The target is a copper(I)-binding protein from Hyphomicrobiales.

Target sequence: MIDRRSLLAAPALLVTVPAFAHSYRHGDLMIGHAWCLPSEGATTRAFMPLAVVQDQPDALVSARTEAAEAVEFRPVAGGPAAPRWDIVPRRPIGMRSDGPHLLLTGLKRPLKVRDRFPLTLVFQRNGAKEVEVWVERAPYST

Starting nanobody, numbered sequentially along the chain: QVQLVESGGGLVQAEGSLRLSCLVSGDVSSISAMGWYRQAPGKQREFVARIWSDGVTVYADSVRGRFTISKDNSKKTLYLQMGSLQPEDTAVYYCRLFSGGSYWGQGTQVTVSS

The predicted pose of the binder on its target:
């Protein structure tokens, strides 16, 4: 007897990891490759996949970097800054240049392709994690 | 000119403790963060710990619970208290400072024998 209605909504962590990308495990969080757009101005957008791998939610509650005065959460493209970014089981956060993103404001210097800088992410349940942000141009295929 | 000078490294047995110091000299304004990195033979330099100007600390997973970063602003000194040392902690430890740009110390060797 074959079950034809197997709804396998496997919450796959859809982290695309290029050959030079860095990903992180932090408790039960998976943090994919962190990158941002180059910028000569006061702002840039930064991106990383985020997921919890267990059936417990978490939230990104603050972030900071020496490269900028502030890091804002923009879970909705064109929407307002959010005070937190909830990470729900089986619903990975995918960030894109034309979608959900982190907004770095008050950049302290120009950011050029191949630059790198640290970013401290603070999660409500899993605590602080440092990641390296790579300055890259947006992937062409998206 | 800003200079960072690490000290306090050495040879220690496994499960032992060391305290590293990093003295900041020169005119430095608007320090946003300081931290420690390490490089084991044949490996890339890796993050160990950071303290932000507002006091928030962050640690690499491999050292959380064993190492404590702190600073003394009156002495212009950053510290790393290392406890429960293991052979895998053997590395050159570098101090790093962020103040508009970034500055590195020359490093201090830590060797943990089994």
């Amino acid at each position: 007897m074959i079950d034809r209605r197997s709804l396998l909504a496997a919450p796959a962590l859809l982290v695309t990891v290029p050959a030079f990308a860095h990903s992180y495990r932090h408790g039960d969080l998976m943090i994919g490759h962190a990158w941002c757009l180059p910028s000569e101005g006061a702002t840039t957008r930064a991106f990383m996949p985020l997921a919890v791998v267990q059936d417990q939610p978490d939230a990104l509650v603050s972030a900071r970097t020496e490269a900028a005065e502030a890091v804002e959460f923009r879970p909705v493209a064109g929407g307002p800054a959010a005070p937190r970014w909830d990470i729900v089981p089986r619903r990975p956060i995918g960030m894109r240049s034309d979608g959900p993103h982190l907004l770095l404001t008050g950049l302290k210097r120009p950011l050029k392709v191949r630059d790198r800088f640290p970013l401290t992410l603070v999660f409500q349940r899993n605590g602080a994690k440092e990641v390296e942000v790579w300055v890259e141009r947006a992937p062409y295929s998206t | 000119q800003v200079q960072l000078v690490e000290s306090g490294g050495g040879l220690v047995q496994a499960e032992g403790s060391l305290r590293l110091s990093c003295l900041v000299s020169g005119d430095v304004s608007s320090i946003s963060a300081m931290g420690w990195y390490r490089q084991a033979p044949g490996k890339q330099r890796e993050f160990v710990a950071r303290i932000w100007s507002d006091g928030v600390t962050v640690y690499a997973d491999s050292v959380r619970g064993r190492f404590t970063i702190s600073k003394d602003n009156s002495k212009k000194t950053l510290y790393l208290q290392m406890g429960s040392l293991q052979p895998e902690d053997t590395a050159v430890y570098y101090c790093r400072l962020f103040s508009g740009g970034s500055y590195w110390g020359q490093g201090t060797q830590v060797t943990v024998s089994s």

All structures and binding outcomes described here are a model's predictions, and none has been measured.

The first variant has tyrosine in place of Trp52 and isoleucine in place of Val56, both in the binder's CDR2. Predicted binding is greatly reduced. In the starting design, Trp52 lies against the target's Arg64, Thr65, Glu66 and Thr120 and hydrogen-bonds to Thr120, while Val56 also rests on Arg64. The variant has no reliable pose. Either replacement could disturb this patch, and the starting design remains the current lead.

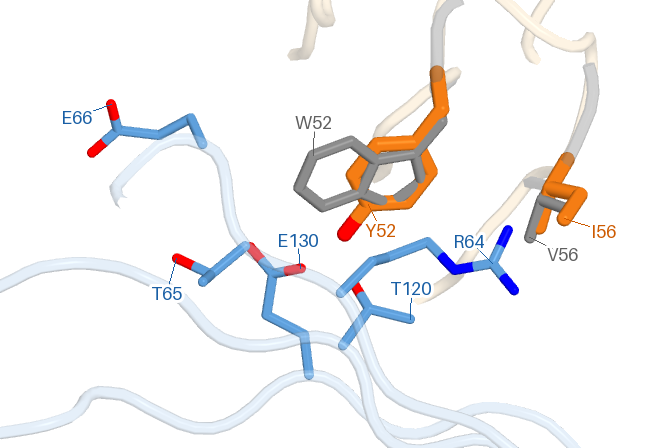
Tyrosine at 52 and isoleucine at 56, overlaid on the earlier pose near target Arg64, Glu66 and Thr120, with old side chains gray, new ones orange and target residues blue. The close-ups each come from a single predicted structure, whose polar contacts are dashed; the discussion ignores those that don't recur across predictions.

With glycine in place of Ser30 in CDR1 and phenylalanine in place of Trp52, the nanobody is far less likely to bind, by the model. Ser30 has no persistent contact with the target. Phenylalanine keeps an aromatic ring at 52 but lacks the indole NH that can donate a hydrogen bond to the target's Thr120. No dependable complex emerges, and the effects of the two replacements cannot be separated.

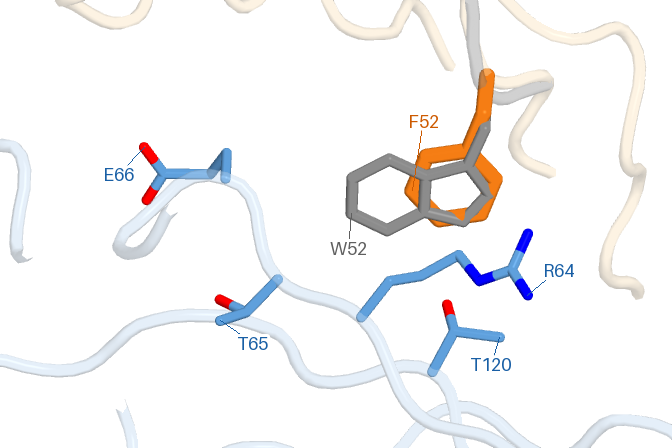
Phenylalanine in place of Trp52, overlaid on the earlier pose beside target Arg64, Thr65, Glu66 and Thr120.

Leucine in place of Val58 in CDR2, together with tyrosine in place of Gly100 in CDR3, is expected to hurt binding severely. Val58 sits against the target's strand residues Thr120, Ala128, Lys129 and Glu130, whereas Gly100 makes no lasting contact. The model cannot place this variant with confidence. A longer side chain may crowd the strands, or the loss of glycine may reshape CDR3.

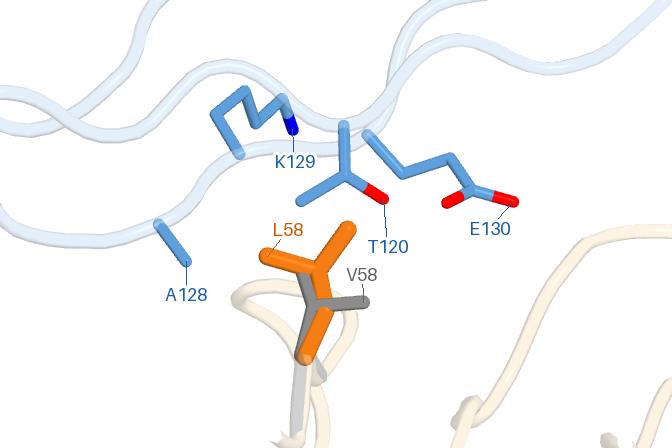
Leucine in place of Val58, overlaid on the earlier pose with target Thr120, Ala128, Lys129 and Glu130.

The next variant combines tyrosine in place of Trp52 with histidine in place of Phe98 in CDR3. Its predicted binding is reduced. Phe98 lies against the target's Glu66 and Pro118, so both replacements put smaller rings at positions that touch Glu66. Lost packing is a plausible cause, though the variant's pose is too uncertain to show it.

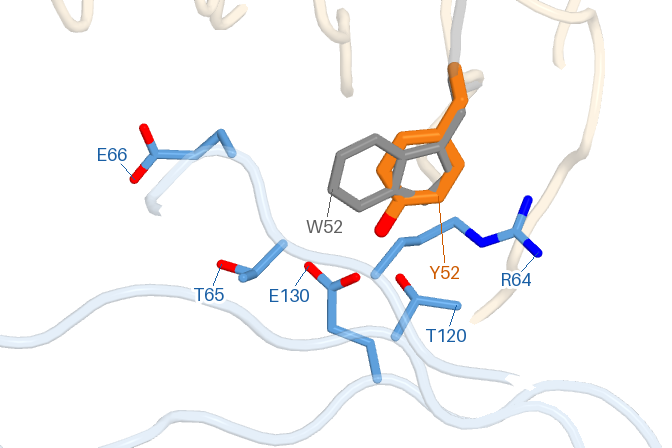
Tyrosine in place of Trp52, overlaid on the earlier pose near target Arg64, Thr65, Glu66 and Thr120.

Tyrosine in place of Phe98, on its own, greatly improves predicted binding. The new ring still lies against the target's Glu66, but the contact with Pro118 lapses, as does a hydrogen bond from the binder's framework Asp61 to the target's His26. A hydroxyl may suit the polar surroundings of a glutamate, yet no new hydrogen bond appears, and the contacts do not explain the gain. This variant becomes the current lead.

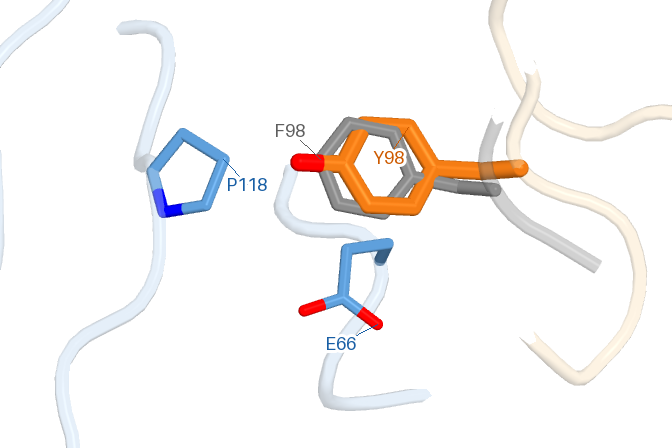
Tyrosine in place of Phe98, with target Glu66 and Pro118.

Glycine in place of Ile31 in CDR1 makes the current lead much less likely to bind, by the model. Ile31 has no stable contact with the target, yet without it no convincing pose is found. The effect is presumably indirect, perhaps through the shape of CDR1 or its fit against neighboring binder residues.

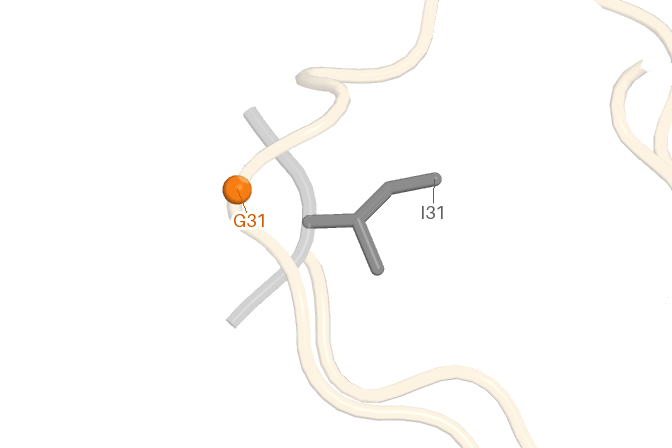
Glycine in place of Ile31, overlaid on the earlier pose, with no target residue near enough to be drawn.

Predicted binding falls sharply with glutamate in place of Val56. The valine rests on the target's Arg64, and an acid might seem a natural partner for that arginine, but the variant has no reliable pose. Arg64 already forms a salt bridge with the binder's Asp54, so another negative charge may repel the aspartate while taking away useful nonpolar contact.

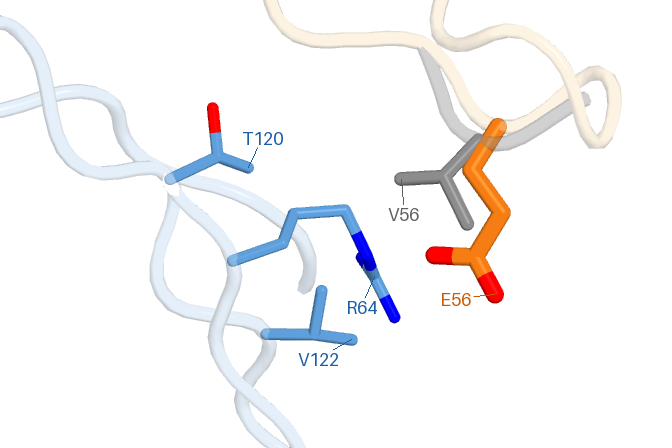
Glutamate in place of Val56, overlaid on the earlier pose near target Arg64, Thr120 and Val122.

Leucine in place of Arg50 in CDR2 is expected to hurt binding. The arginine forms a salt bridge with Glu130 on a target strand. Leucine cannot do so, and the nanobody adopts a different pose in which Leu50 touches the target's Val122. This hydrophobic contact apparently fails to make up for the lost charge pair.

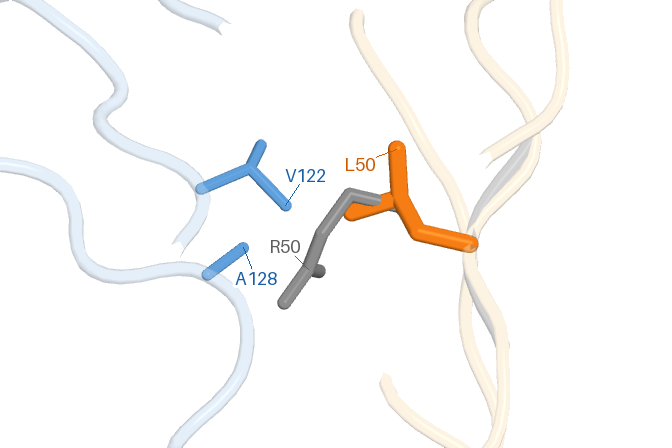
Leucine in place of Arg50, with the old binder overlaid on the new pose near target Val122 and Ala128.

A variant with arginine in place of Ser32 in CDR1 and asparagine in place of Asp54 in CDR2 is less likely to bind, by the model. Ser32 only grazes the target's Lys108. Arg32 hydrogen-bonds to the backbone of the target's Thr65 and Ala68, but brings a positive charge close to that lysine. Asn54 still touches the target's Arg64, without the salt bridge. The binder's Arg96 gains a salt bridge to the target's Glu66, but the repulsion, the lost bridge or both seem to outweigh the additions.

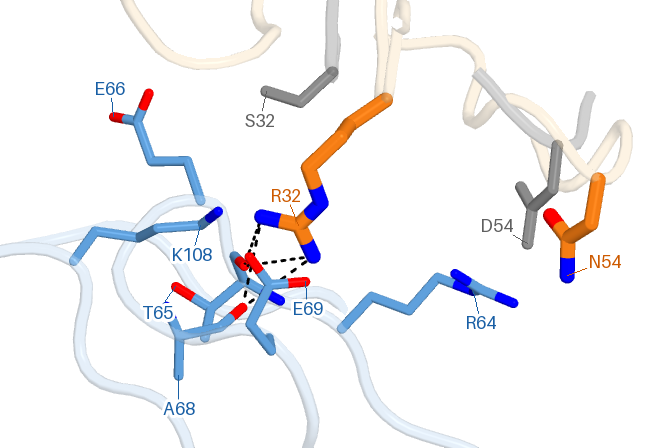
Arginine at 32 and asparagine at 54, with target Arg64, Thr65, Ala68 and Lys108.

Leucine in place of Trp52 greatly reduces predicted binding. It offers neither the broad, flat face that tryptophan presents to the target's Arg64, Thr65 and Glu66 nor a hydrogen bond to Thr120, and the model settles on no pose. Hydrophobicity alone appears insufficient here.

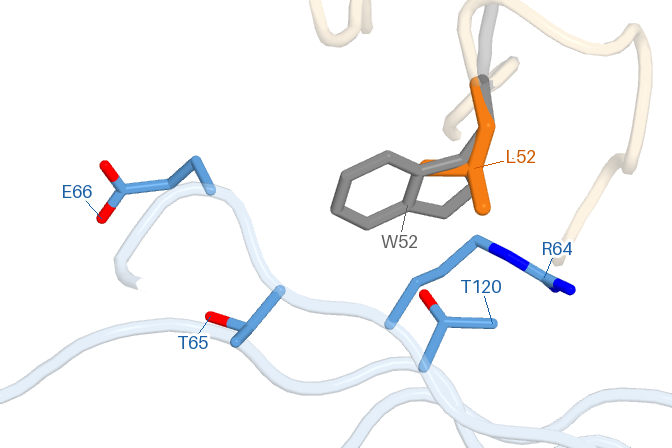
Leucine in place of Trp52, overlaid on the earlier pose with target Arg64, Thr65, Glu66 and Thr120.

Glycine in place of Ile31 is next paired with phenylalanine in place of Trp52. The variant is far more likely to bind, by the model, and becomes the current lead, retaining Tyr98. The pose shifts. Phe52 lies against the target's Arg64 and Thr65, giving up tryptophan's contacts with Glu66 and Thr120, including the hydrogen bond, and Gly31 just brushes Glu66. The binder's Ala33 now meets Glu66, its framework Tyr37 hydrogen-bonds to Glu130, and its framework Phe47 reaches Lys129. Its Val58 withdraws from Ala128, Lys129 and Glu130.

Glycine at 31 is strongly unfavorable by itself, and phenylalanine at 52 has appeared only in a poorly performing pair, on a design that still had Phe98. The gain therefore belongs to the combination. Two smaller side chains may together let the nanobody settle into a position that is otherwise out of reach.

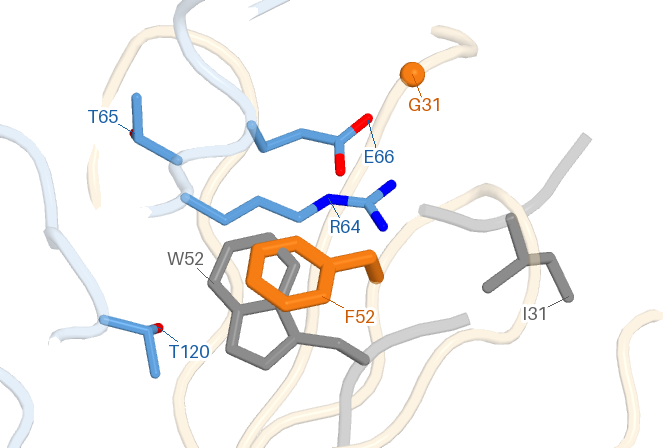
Phenylalanine at 52 and glycine at 31, with target Arg64, Thr65, Glu66 and Thr120.

With serine in place of Gly31, predicted binding is essentially unchanged. Where glycine only skims the target's Glu66, serine hydrogen-bonds to it and also makes a backbone hydrogen bond with the target's Arg109. Such bonds may barely repay the cost of displacing water. The position evidently tolerates another small residue, but the current lead keeps glycine.

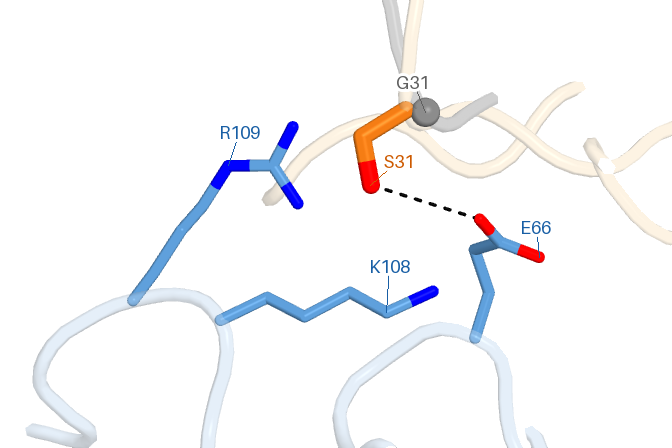
Serine in place of Gly31, with target Glu66, Lys108 and Arg109.

Tryptophan in place of Tyr59 in CDR2 and alanine in place of Ser99 in CDR3 together reduce predicted binding. Both before and after, position 59 makes only glancing contact with the target's Ala128, and position 99 with its Arg109. The contacts do not account for the loss, which may arise within the nanobody.

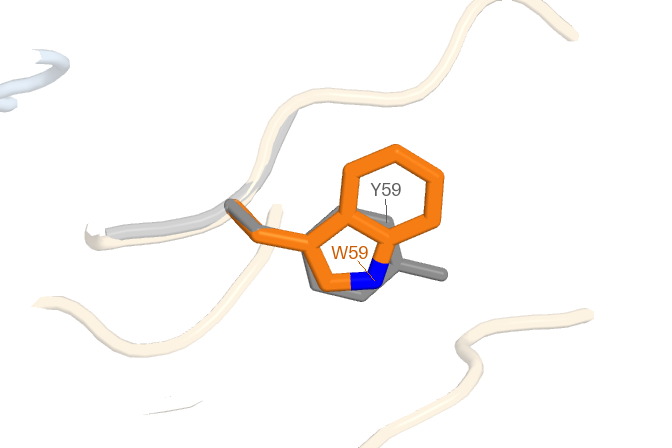
Tryptophan in place of Tyr59, with no target residue near enough to be drawn.

Glutamine in place of Phe52 is expected to hurt binding badly. It exchanges the rigid ring lying on the target's Arg64 and Thr65 for a flexible polar chain, and no trustworthy pose results. Although these target residues are polar, they seem better served by a flat surface than by an amide.

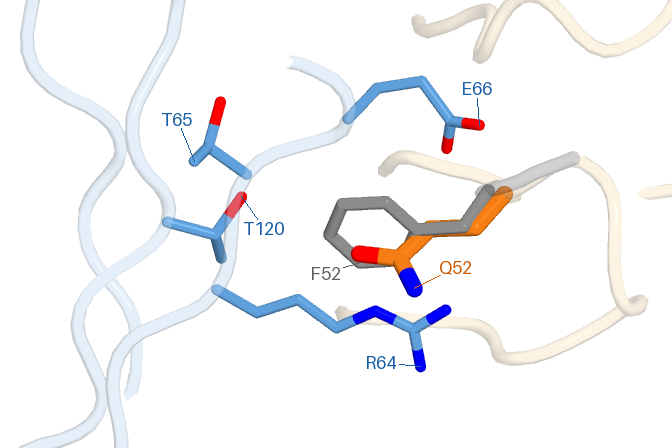
Glutamine in place of Phe52, overlaid on the earlier pose near target Arg64, Thr65, Glu66 and Thr120.

Two CDR3 replacements, glycine in place of Arg96 and leucine in place of Tyr98, make binding much less likely, by the model. In the current lead, Arg96 touches the target's Pro118 and forms a salt bridge with Glu132, while Tyr98 now spans Glu66, Ala67, Phe117 and Pro118. The variant cannot be placed reliably. It loses both a charge pair and a well-seated ring, and the share of each is unknown.

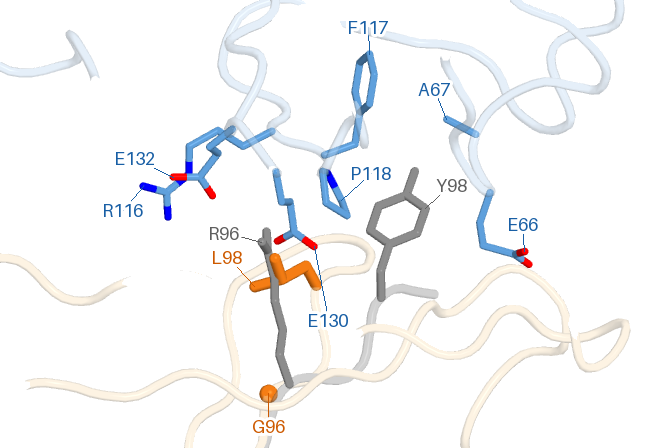
Leucine at 98 and glycine at 96, with target Glu66, Ala67, Phe117, Pro118 and Glu132.

Predicted binding drops steeply with glycine in place of Ser53 in CDR2. The serine holds the target's Glu66 through both side-chain and backbone hydrogen bonds. Glycine removes the hydroxyl and may loosen the loop, which could explain why the model finds no secure pose.

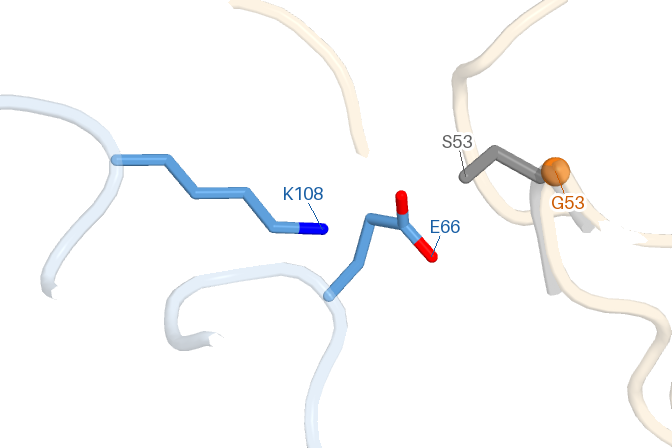
Glycine in place of Ser53, overlaid on the earlier pose near target Glu66 and Lys108.

Leucine in place of Phe52 leaves the nanobody far less likely to bind, by the model. The ring against the target's Arg64 and Thr65 is gone, and the pose is again uncertain. Leucine thus fares poorly as a substitute for either tryptophan or phenylalanine, suggesting that aromatic shape matters in both poses.

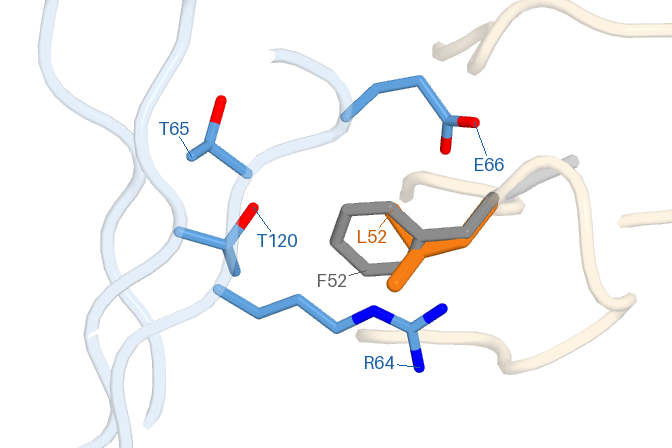
Leucine in place of Phe52, overlaid on the earlier pose with target Arg64, Thr65, Glu66 and Thr120.

The best design overall carries glycine in place of Ile31, phenylalanine in place of Trp52 and tyrosine in place of Phe98. Its predicted binding is greatly improved over the start, and its interface is modelled with confidence.

Final sequence: QVQLVESGGGLVQAEGSLRLSCLVSGDVSSGSAMGWYRQAPGKQREFVARIFSDGVTVYADSVRGRFTISKDNSKKTLYLQMGSLQPEDTAVYYCRLYSGGSYWGQGTQVTVSS

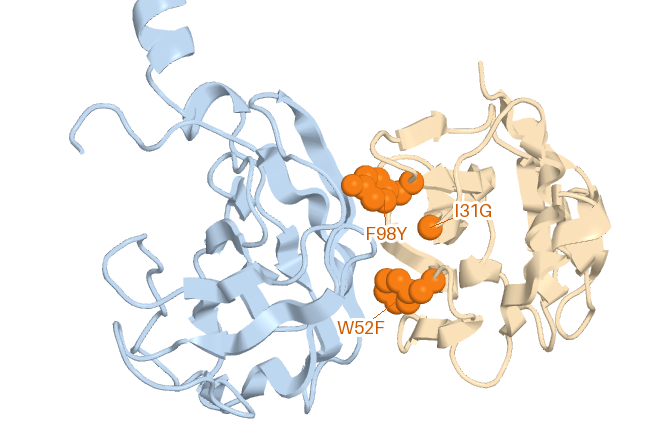
The whole final complex, with the target pale blue, the binder pale orange and side chains that differ from the start as orange spheres.

The predictions favor a binder that brings aromatic rings and complementary charges to this target's strands and the loop around Glu66. Binder position 52 needs a ring against the target's Arg64 and Thr65, preferably phenylalanine paired with glycine or serine at 31. Position 98 favors tyrosine, lying between the target's Glu66 and Pro118. The binder's Ser53 supplies hydrogen bonds to Glu66, and its Arg50 pairs with the target's Glu130. The modelled interface also matches the binder's Asp54 with Arg64 and its Arg96 with Glu132, although neither is tested alone. Valines at 56 and 58 provide compact packing on the target's Arg64 and Thr120, and the framework's Tyr37 and Phe47 add contact around Glu130.

The predictions argue against leucine or glutamine at 52, glycine at 53, glutamate at 56, leucine at 50, and glycine at 31 while tryptophan remains at 52. Tyrosine at 52 and arginine at 32, close to the target's Lys108, are also suspect, though both are seen only alongside other replacements. Extra hydrogen bonds do not necessarily improve predicted binding here, and a replacement that is unfavorable alone can be favored with the right partner.